A surface that mixes greasy side chains with charged ones poses a double problem: a binder must cover the former without leaving the latter stripped of water and unpaired. The target here, a DUF551 domain-containing protein, offered such a site, with aliphatic and aromatic residues scattered among acids and bases across helices, strands and loops.

The target's sequence: MTEDRRRADIERIMEPLKANMPEAGDFGFEAIRRLGNPVPMLVQNSGGELLQLWLEPFGQDYWLEPGEAVYVTSHGTWNDHPFETVHEPGCLTVWATSFFATVTDREGNEFPPGRRDAT

The starting design, an 86-residue minibinder: SRKRVDFKIEGMGYKINDDGNLVIVMKVKAKDDDGKEVDATVDVTIIPEKDDDVELDVTVDNPDANVDKDDVEDVVRFILDIALGR

Computed backbone of the complex, before any changes:
Amino acid sequence: MTEDRRRADIERIMEPLKANMPEAGDFGFEAIRRLGNPVPMLVQNSGGELLQLWLEPFGQDYWLEPGEAVYVTSHGTWNDHPFETVHEPGCLTVWATSFFATVTDREGNEFPPGRRDAT
Amino acid sequence: SRKRVDFKIEGMGYKINDDGNLVIVMKVKAKDDDGKEVDATVDVTIIPEKDDDVELDVTVDNPDANVDKDDVEDVVRFILDIALGR
């Protein structure tokens, strides 16, 4: 592998990533929210049972009580379908088709992941 | 298949290292051996290989943080596939 070929491969990978994610330094929750035009999707549990919400590919789950709602927001590259969803009884999986996704309450505050209980 | 990843990615950004390679930098919250929450920075260096393949080199700056490097690689490879239109 020549140095010129390696440099070209790096540049090919870098261009889409640089267009879609922040430079390292200030890349916390607020910095990501300012990046591009975010696309929010409201997920509301209008049933009587607890709803598990998986956020993929990040492997985090969120648990909504009856009547709770969250915004799942896709950040970065825009496409025709920023979310892919899989519905099962008691469980909704959301695949973010962008570089990053966040989960907030209706006020925009970060919604804590995980189910709080002692095993 | 769905499985819980043992760390939560709190942020993601890029840099170029001194060798000219792309590095994806992740801020994560993880657990130590006692189950206590700790912060870590995960650097994933993208090393081009022949035939348009890449090698991923994962380093974690906090030795107390339990971060499964295979899970880190899975997330990054998914994101690279999206970014490259694969």

All structures and binding outcomes described here were computed, not measured. A script chose the edits, and each round was compared with the working design, the best found up to then. Edited residues always belong to the binder, and the partners they touch to the target.

The first round put arginine in place of Val5 and leucine in place of Ile79. Val5, in a loop, had packed against the target's Gly59 and hydrogen-bonded to its backbone, while helical Ile79 only grazed Leu17, Phe58 and Phe99. The pair was predicted to strengthen binding and entered the working design. In a shifted pose, Arg5 formed a salt bridge with Glu56 and a hydrogen bond to the Pro57 backbone, Leu79 packed on Phe99, and the binder's Ile9 paired backbones with Phe58. Charge pairing and closer nonpolar packing may both have contributed.

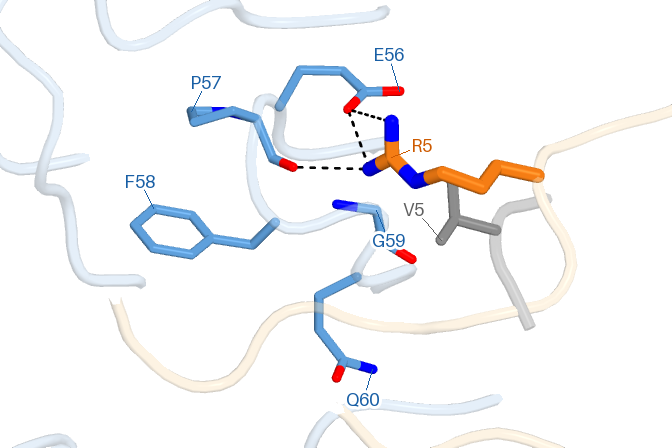
Arginine in place of Val5 near the target's Glu56 to Gln60, with the old side chain gray, the new one orange and target residues blue. Here and below, any dashes link polar atoms that lie close in one sampled model; only those that persist from model to model count as bonds in the text.

Round two tried tyrosine in place of Phe78, a helix residue lying against the target's Trp95 and Thr97. Predicted binding was essentially unchanged, and phenylalanine stayed. Tyrosine packed on Pro57 and Trp95 and hydrogen-bonded to the Ala96 backbone, a bond that perhaps only repaid the cost of taking its hydroxyl out of water.

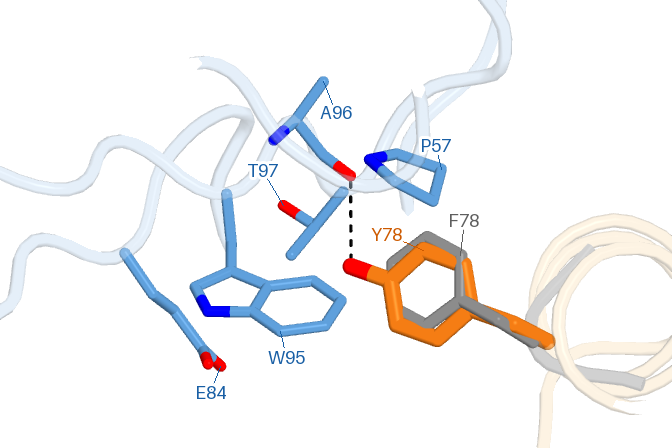
Tyrosine in place of Phe78, with the target's Pro57, Glu84 and Trp95 to Thr97.

Next came asparagine in place of Ile9 and aspartate in place of Tyr14, both in the first strand. Ile9 had contacted the target's Phe58; Tyr14 had packed across Lys18, Met21, Pro22 and Glu23, with backbone hydrogen bonds to Pro22 and Ala24. These edits were predicted to weaken binding greatly. The pose moved, and although Asn9 held on to Phe58, Asp14 traded the tyrosine's contacts for Met14 and a salt bridge with Lys18. A new charge pair was probably poor compensation for so broad a footing.

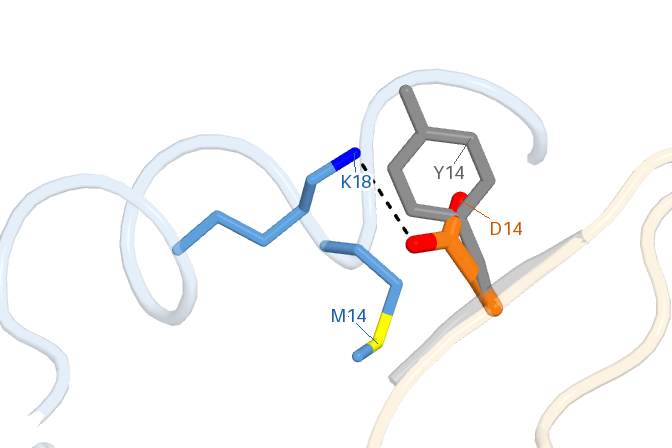
Aspartate in place of Tyr14, with the target's Met14 and Lys18 and the old binder laid onto the new pose.

Leucine in place of Val54, in round four, altered a fourth-strand residue that just brushed the target's Ile13. The edit made no appreciable difference to predicted binding and was dropped. Leucine did reach far enough to pack on Ile13, but that contact apparently added little.

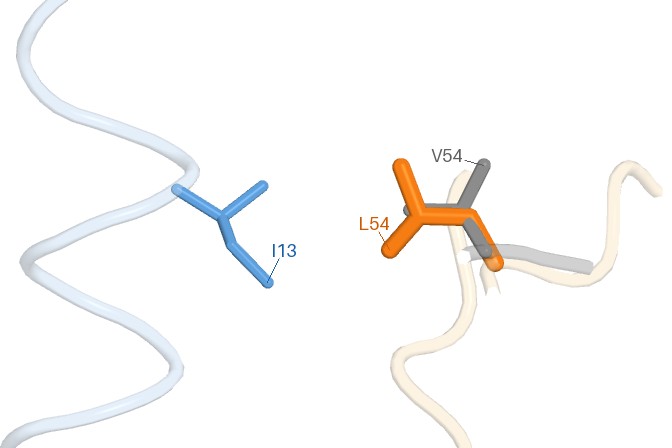
Leucine in place of Val54, beside the target's Ile13.

Round five combined histidine in place of Arg2, phenylalanine in place of Arg4, phenylalanine in place of Gly11 and valine in place of Asp52. Arg2 and Gly11 had faint contact with the target's Glu88 and Phe27 respectively, Arg4 lay on Trp54, and Asp52 was salt-bridged to Arg12. The set was predicted to weaken binding. His2 reached Trp54 and Glu56 and Phe11 met Met21, but Phe4 and Val52 hardly engaged. In the shifted pose, the salt bridges from the binder's Arg5, Lys8 and position 52 were gone, plausibly outweighing the gains.

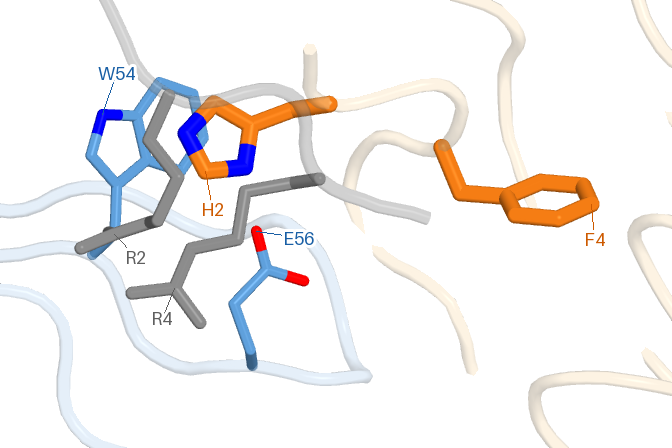
Phenylalanine in place of Arg4 and histidine in place of Arg2, with the target's Trp54 and Glu56 and the old binder laid onto the new pose.

The sixth round placed serine in place of Arg2, valine in place of Tyr14, aspartate in place of Asn21 and alanine in place of Phe78. Arg2 and Asn21 had merely skimmed the target's Glu88 and Ile10, whereas Tyr14 covered Lys18 and Met21 to Glu23, and Phe78 met Trp95 and Thr97. Weaker binding was predicted. Ser2 and Asp21 found no lasting partner, Val14 kept its backbone bonds but packed only on Met21, and Ala78 scarcely reached Trp95. Removing both rings was a likely cause, though neither loss was isolated.

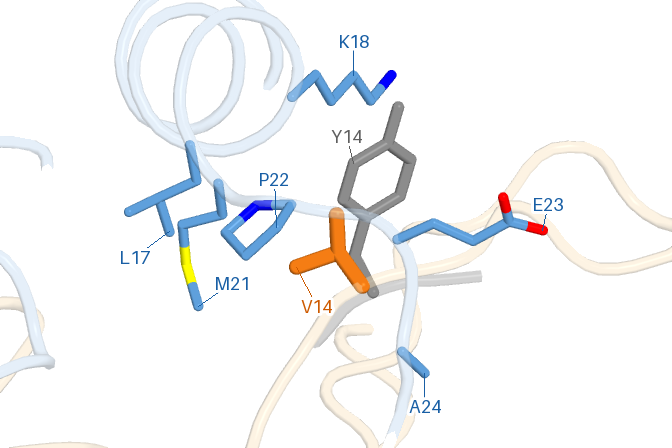
Valine in place of Tyr14, with the target's Leu17, Lys18 and Met21 to Ala24.

Round seven returned to the marginal contact with the target's Ile13, using tyrosine in place of Val54. This edit was predicted to strengthen binding and was carried forward. Yet Tyr54 made no steady contact with the target, so the contacts did not explain the gain.

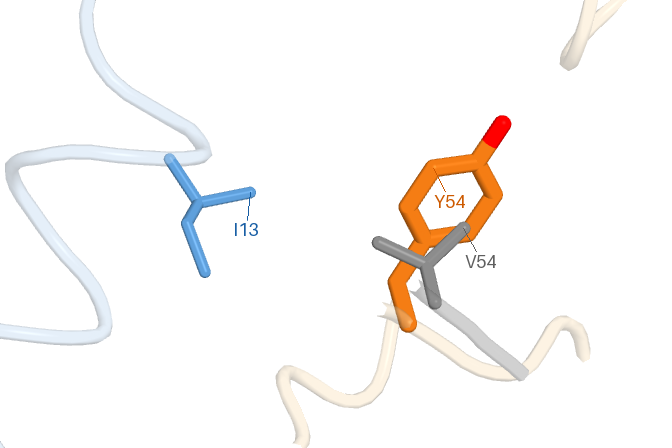
Tyrosine in place of Val54, with the target's Ile13.

Valine in place of Arg5 and isoleucine in place of Leu79 then reversed the first round, changing the residues that held the target's Glu56 and Pro57 and packed on Phe99. The reversal was predicted to weaken binding sharply. Val5 settled against Phe58 and Gly59, Ile79 made only glancing contacts, and the binder's Ile9 lost Phe58. This supported the value of the pair without separating their shares.

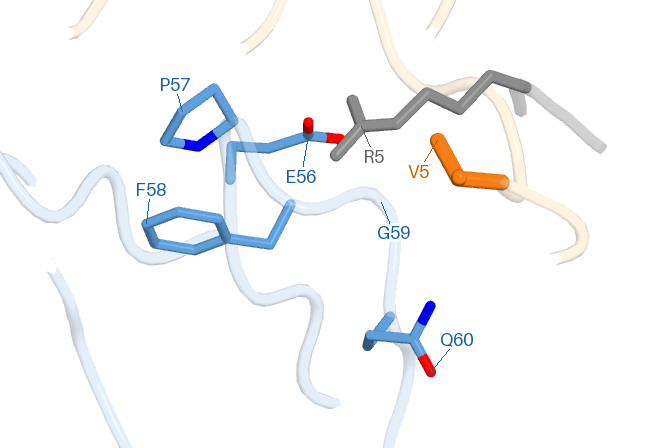
Valine in place of Arg5, with the target's Glu56 to Gln60.

Round nine tested isoleucine in place of Tyr14, whose side chain spanned the target's Lys18, Met21, Pro22 and Glu23. Predicted binding fell steeply. Isoleucine preserved the backbone hydrogen bonds and packed on Leu17, Lys18 and Met21, but no longer on Pro22 or Glu23. Because the edit stood alone, it suggested that hydrophobicity was not enough, and that the tyrosine's flat shape and reach mattered.

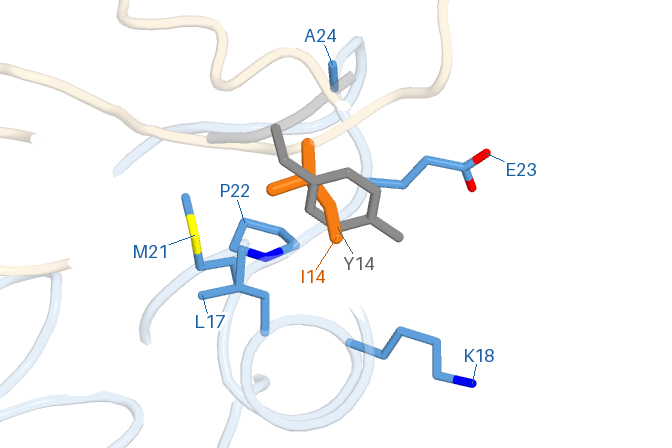
Isoleucine in place of Tyr14, with the target's Leu17, Lys18 and Met21 to Ala24.

The tenth round brought glutamine in place of Glu10, glutamate in place of Lys27, threonine in place of Ile46 and proline in place of Ile82. Glu10 had grazed the target's Gly28, Lys27 rested on Phe27, Ile46 on Met14, and Ile82 on Trp78, Thr97 and Phe99. Together they were predicted to weaken binding. Gln10 remained peripheral and Glu27 kept Phe27, but Thr46 lost contact and Pro82 retained only Trp78. Besides the lost packing, proline, which lacks a backbone NH, may have disturbed the binder's helix.

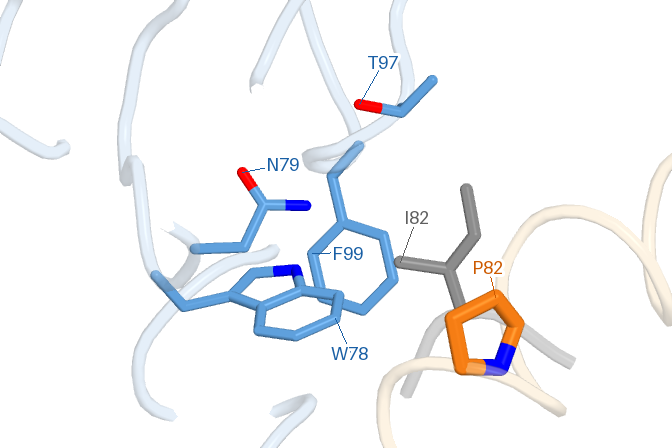
Proline in place of Ile82, with the target's Trp78, Asn79, Thr97 and Phe99.

Round eleven used threonine in place of Gly11, serine in place of Tyr14, leucine in place of Ile46 and tyrosine in place of Glu49. Gly11 and Glu49 had lightly touched the target's Phe27 and Ile13, Ile46 packed on Met14, and Tyr14 covered Lys18 and Met21 to Glu23. Much weaker binding was predicted. Thr11 gained Phe27 and Gly28, Leu46 kept Met14, and Tyr49 had no steady partner. Ser14 kept its backbone bonds but packed only on Met21, making the missing ring again the leading suspect.

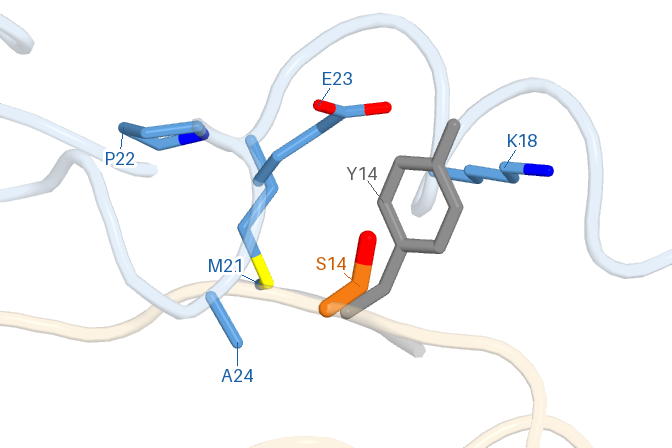
Serine in place of Tyr14, with the target's Lys18 and Met21 to Ala24.

In round twelve, methionine in place of Pro48 changed a third-strand residue seated on the target's Ile10. It was predicted to weaken binding. Methionine packed on Ile13 instead, while the binder's Leu22, Ile24 and Ile46 lost contacts with Lys18, Leu17 and Met14. The longer, more flexible side chain may have unsettled packing along that target helix.

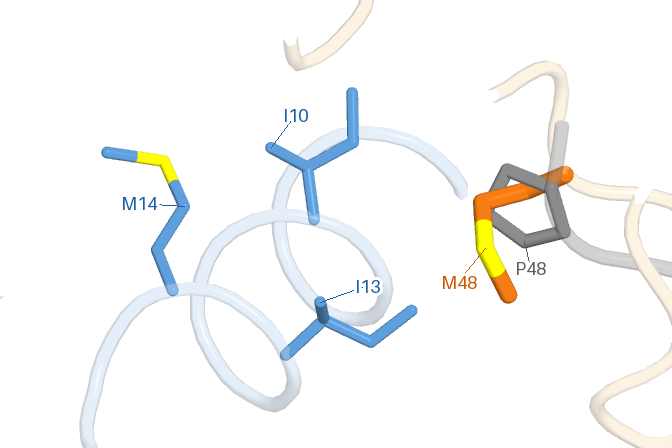
Methionine in place of Pro48, with the target's Ile10, Ile13 and Met14.

Glutamine in place of Arg5 and glutamate in place of Met12 followed. Arg5 had bonded to the target's Glu56 and Pro57, and Met12 had packed on Phe100. The prediction was for far weaker binding. The pose shifted, with Gln5 contacting Phe58 and Gly59 and Glu12 lying against Met21 and Phe99. Either the lost salt bridge or a carboxylate among nonpolar neighbours could have been responsible.

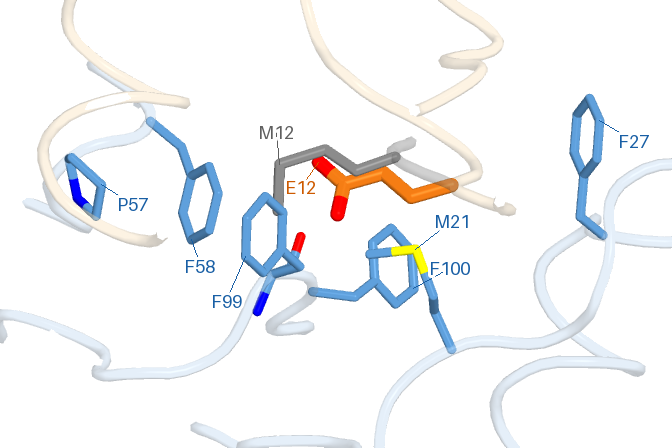
Glutamate in place of Met12, with the target's Met21, Phe27, Pro57, Phe58, Phe99 and Phe100.

Round fourteen repeated tyrosine in place of Phe78, which now packed on the target's Pro57 and Trp95. This time the edit was predicted to weaken binding severely. Tyrosine kept both contacts and again hydrogen-bonded to Ala96, while the binder's Ala83 moved from Leu17 to Trp78. The contacts offered no clear reason for the contrast with round two; the two backgrounds differed only at position 54.

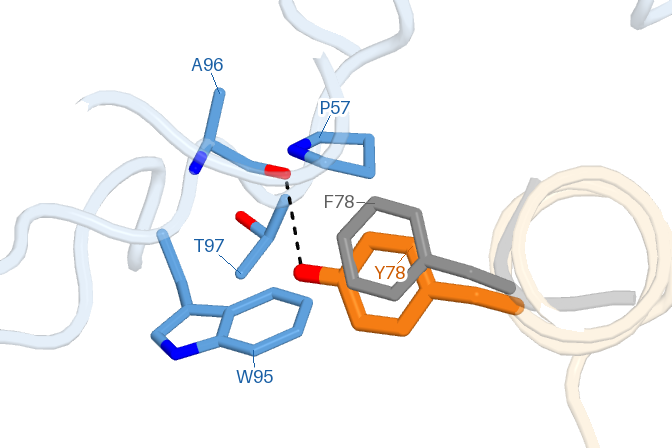
Tyrosine in place of Phe78, with the target's Pro57 and Trp95 to Thr97.

The fifteenth round paired glutamate in place of Asp52, the salt-bridge partner of the target's Arg12, with alanine in place of Leu80, which lay on Leu17. Binding was predicted to weaken. Both new residues kept those partners, but the binder's Arg5 and Lys8 lost their salt bridges and Ile9 its backbone bond to Phe58. The penalty may therefore have arisen away from the edited sites.

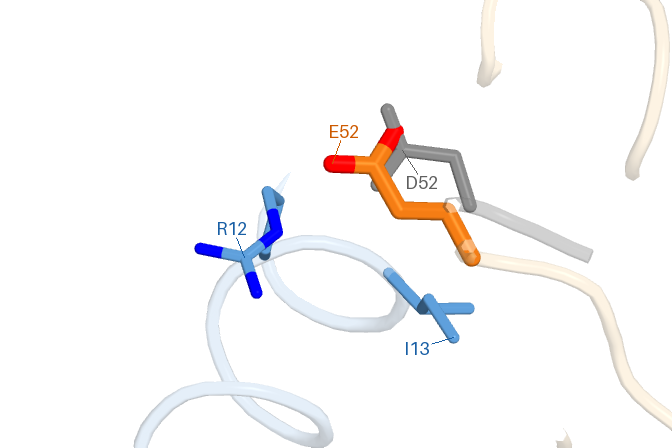
Glutamate in place of Asp52, with the target's Arg12 and Ile13.

Round sixteen introduced asparagine in place of Asp6, isoleucine in place of Glu10, phenylalanine in place of Ile46 and histidine in place of Phe78. Asp6 had no steady partner, Glu10 brushed the target's Gly28, Ile46 packed on Met14, and Phe78 on Pro57 and Trp95. The combination was predicted to strengthen binding and became the working design. Asn6 stayed free, Ile10 skimmed Gly28, Ile32 and Phe58, Phe46 covered Met14 and Leu17, and His78 kept Trp95. The binder's Tyr54 also reached Met14. Fuller coverage of that helix or the removal of two negative charges may have helped, but no edit could be credited alone.

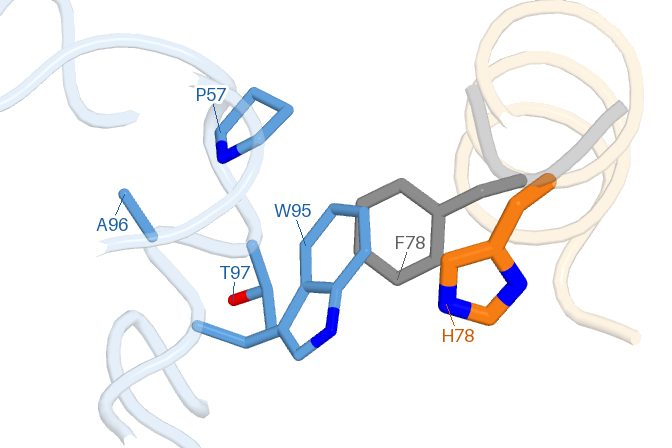
Histidine in place of Phe78, with the target's Pro57 and Trp95 to Thr97.

Round seventeen tried tryptophan in place of Met12, then packed against the target's Met21 and Phe100. A large loss of binding strength was predicted. Tryptophan added Pro57, Phe99 and a backbone bond to Gly25, but the binder's Tyr14 lost its hydrogen bond to Glu23, Lys27 left Phe27, and Phe46 left Leu17. The rigid indole probably made room for itself at its neighbours' expense.

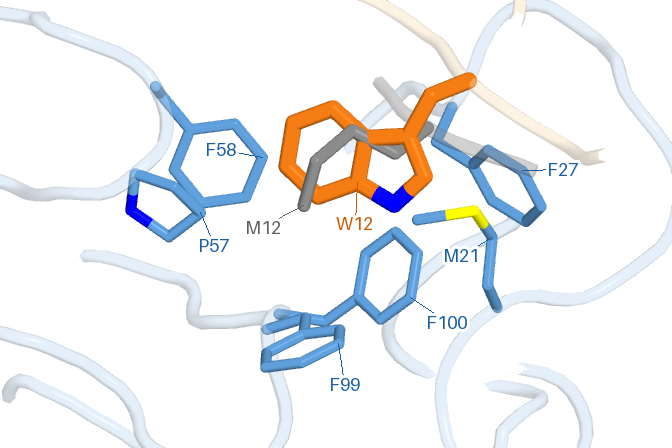
Tryptophan in place of Met12, with the target's Met21, Phe27, Pro57, Phe58, Phe99 and Phe100.

The best design was thus that of round sixteen, carrying Arg5, Asn6, Ile10, Phe46, Tyr54, His78 and Leu79. It was predicted to bind far more strongly than the starting design, and its interface was modelled with confidence.

Its sequence: SRKRRNFKIIGMGYKINDDGNLVIVMKVKAKDDDGKEVDATVDVTFIPEKDDDYELDVTVDNPDANVDKDDVEDVVRHLLDIALGR

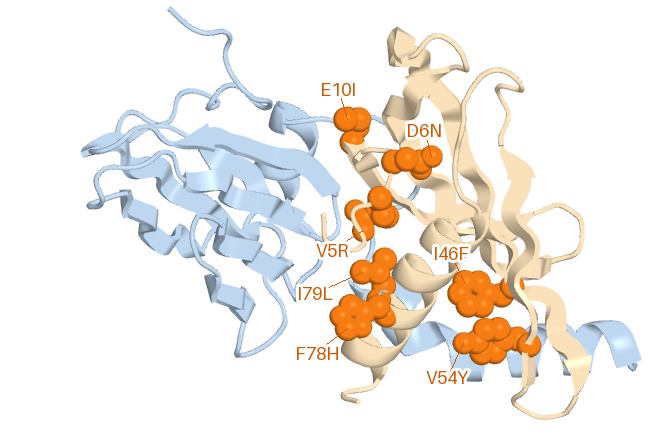
The final complex, with the target pale blue, the binder pale orange and side chains that differ from the start as orange spheres.

The predictions favored a binder with tyrosine at position 14, spread over the target's Lys18 and Met21 to Glu23, and a flexible nonpolar methionine at 12 against Met21 and Phe100. They favored arginine at 5, paired with Glu56, together with leucine at 79 on Phe99, and compact proline at 48 on Ile10. Tyrosine at 54 helped for unclear reasons. With less certainty, since these were changed only in groups, they favored phenylalanine at 46 and leucine at 80 over Met14 and Leu17, isoleucine at 82 against Trp78 and Phe99, aspartate at 52 facing Arg12, and histidine or phenylalanine at 78 on Trp95. They argued against smaller, nonaromatic residues at 14, tryptophan and possibly glutamate at 12, methionine at 48, tyrosine at 78 once Tyr54 was present, and probably proline within the helix.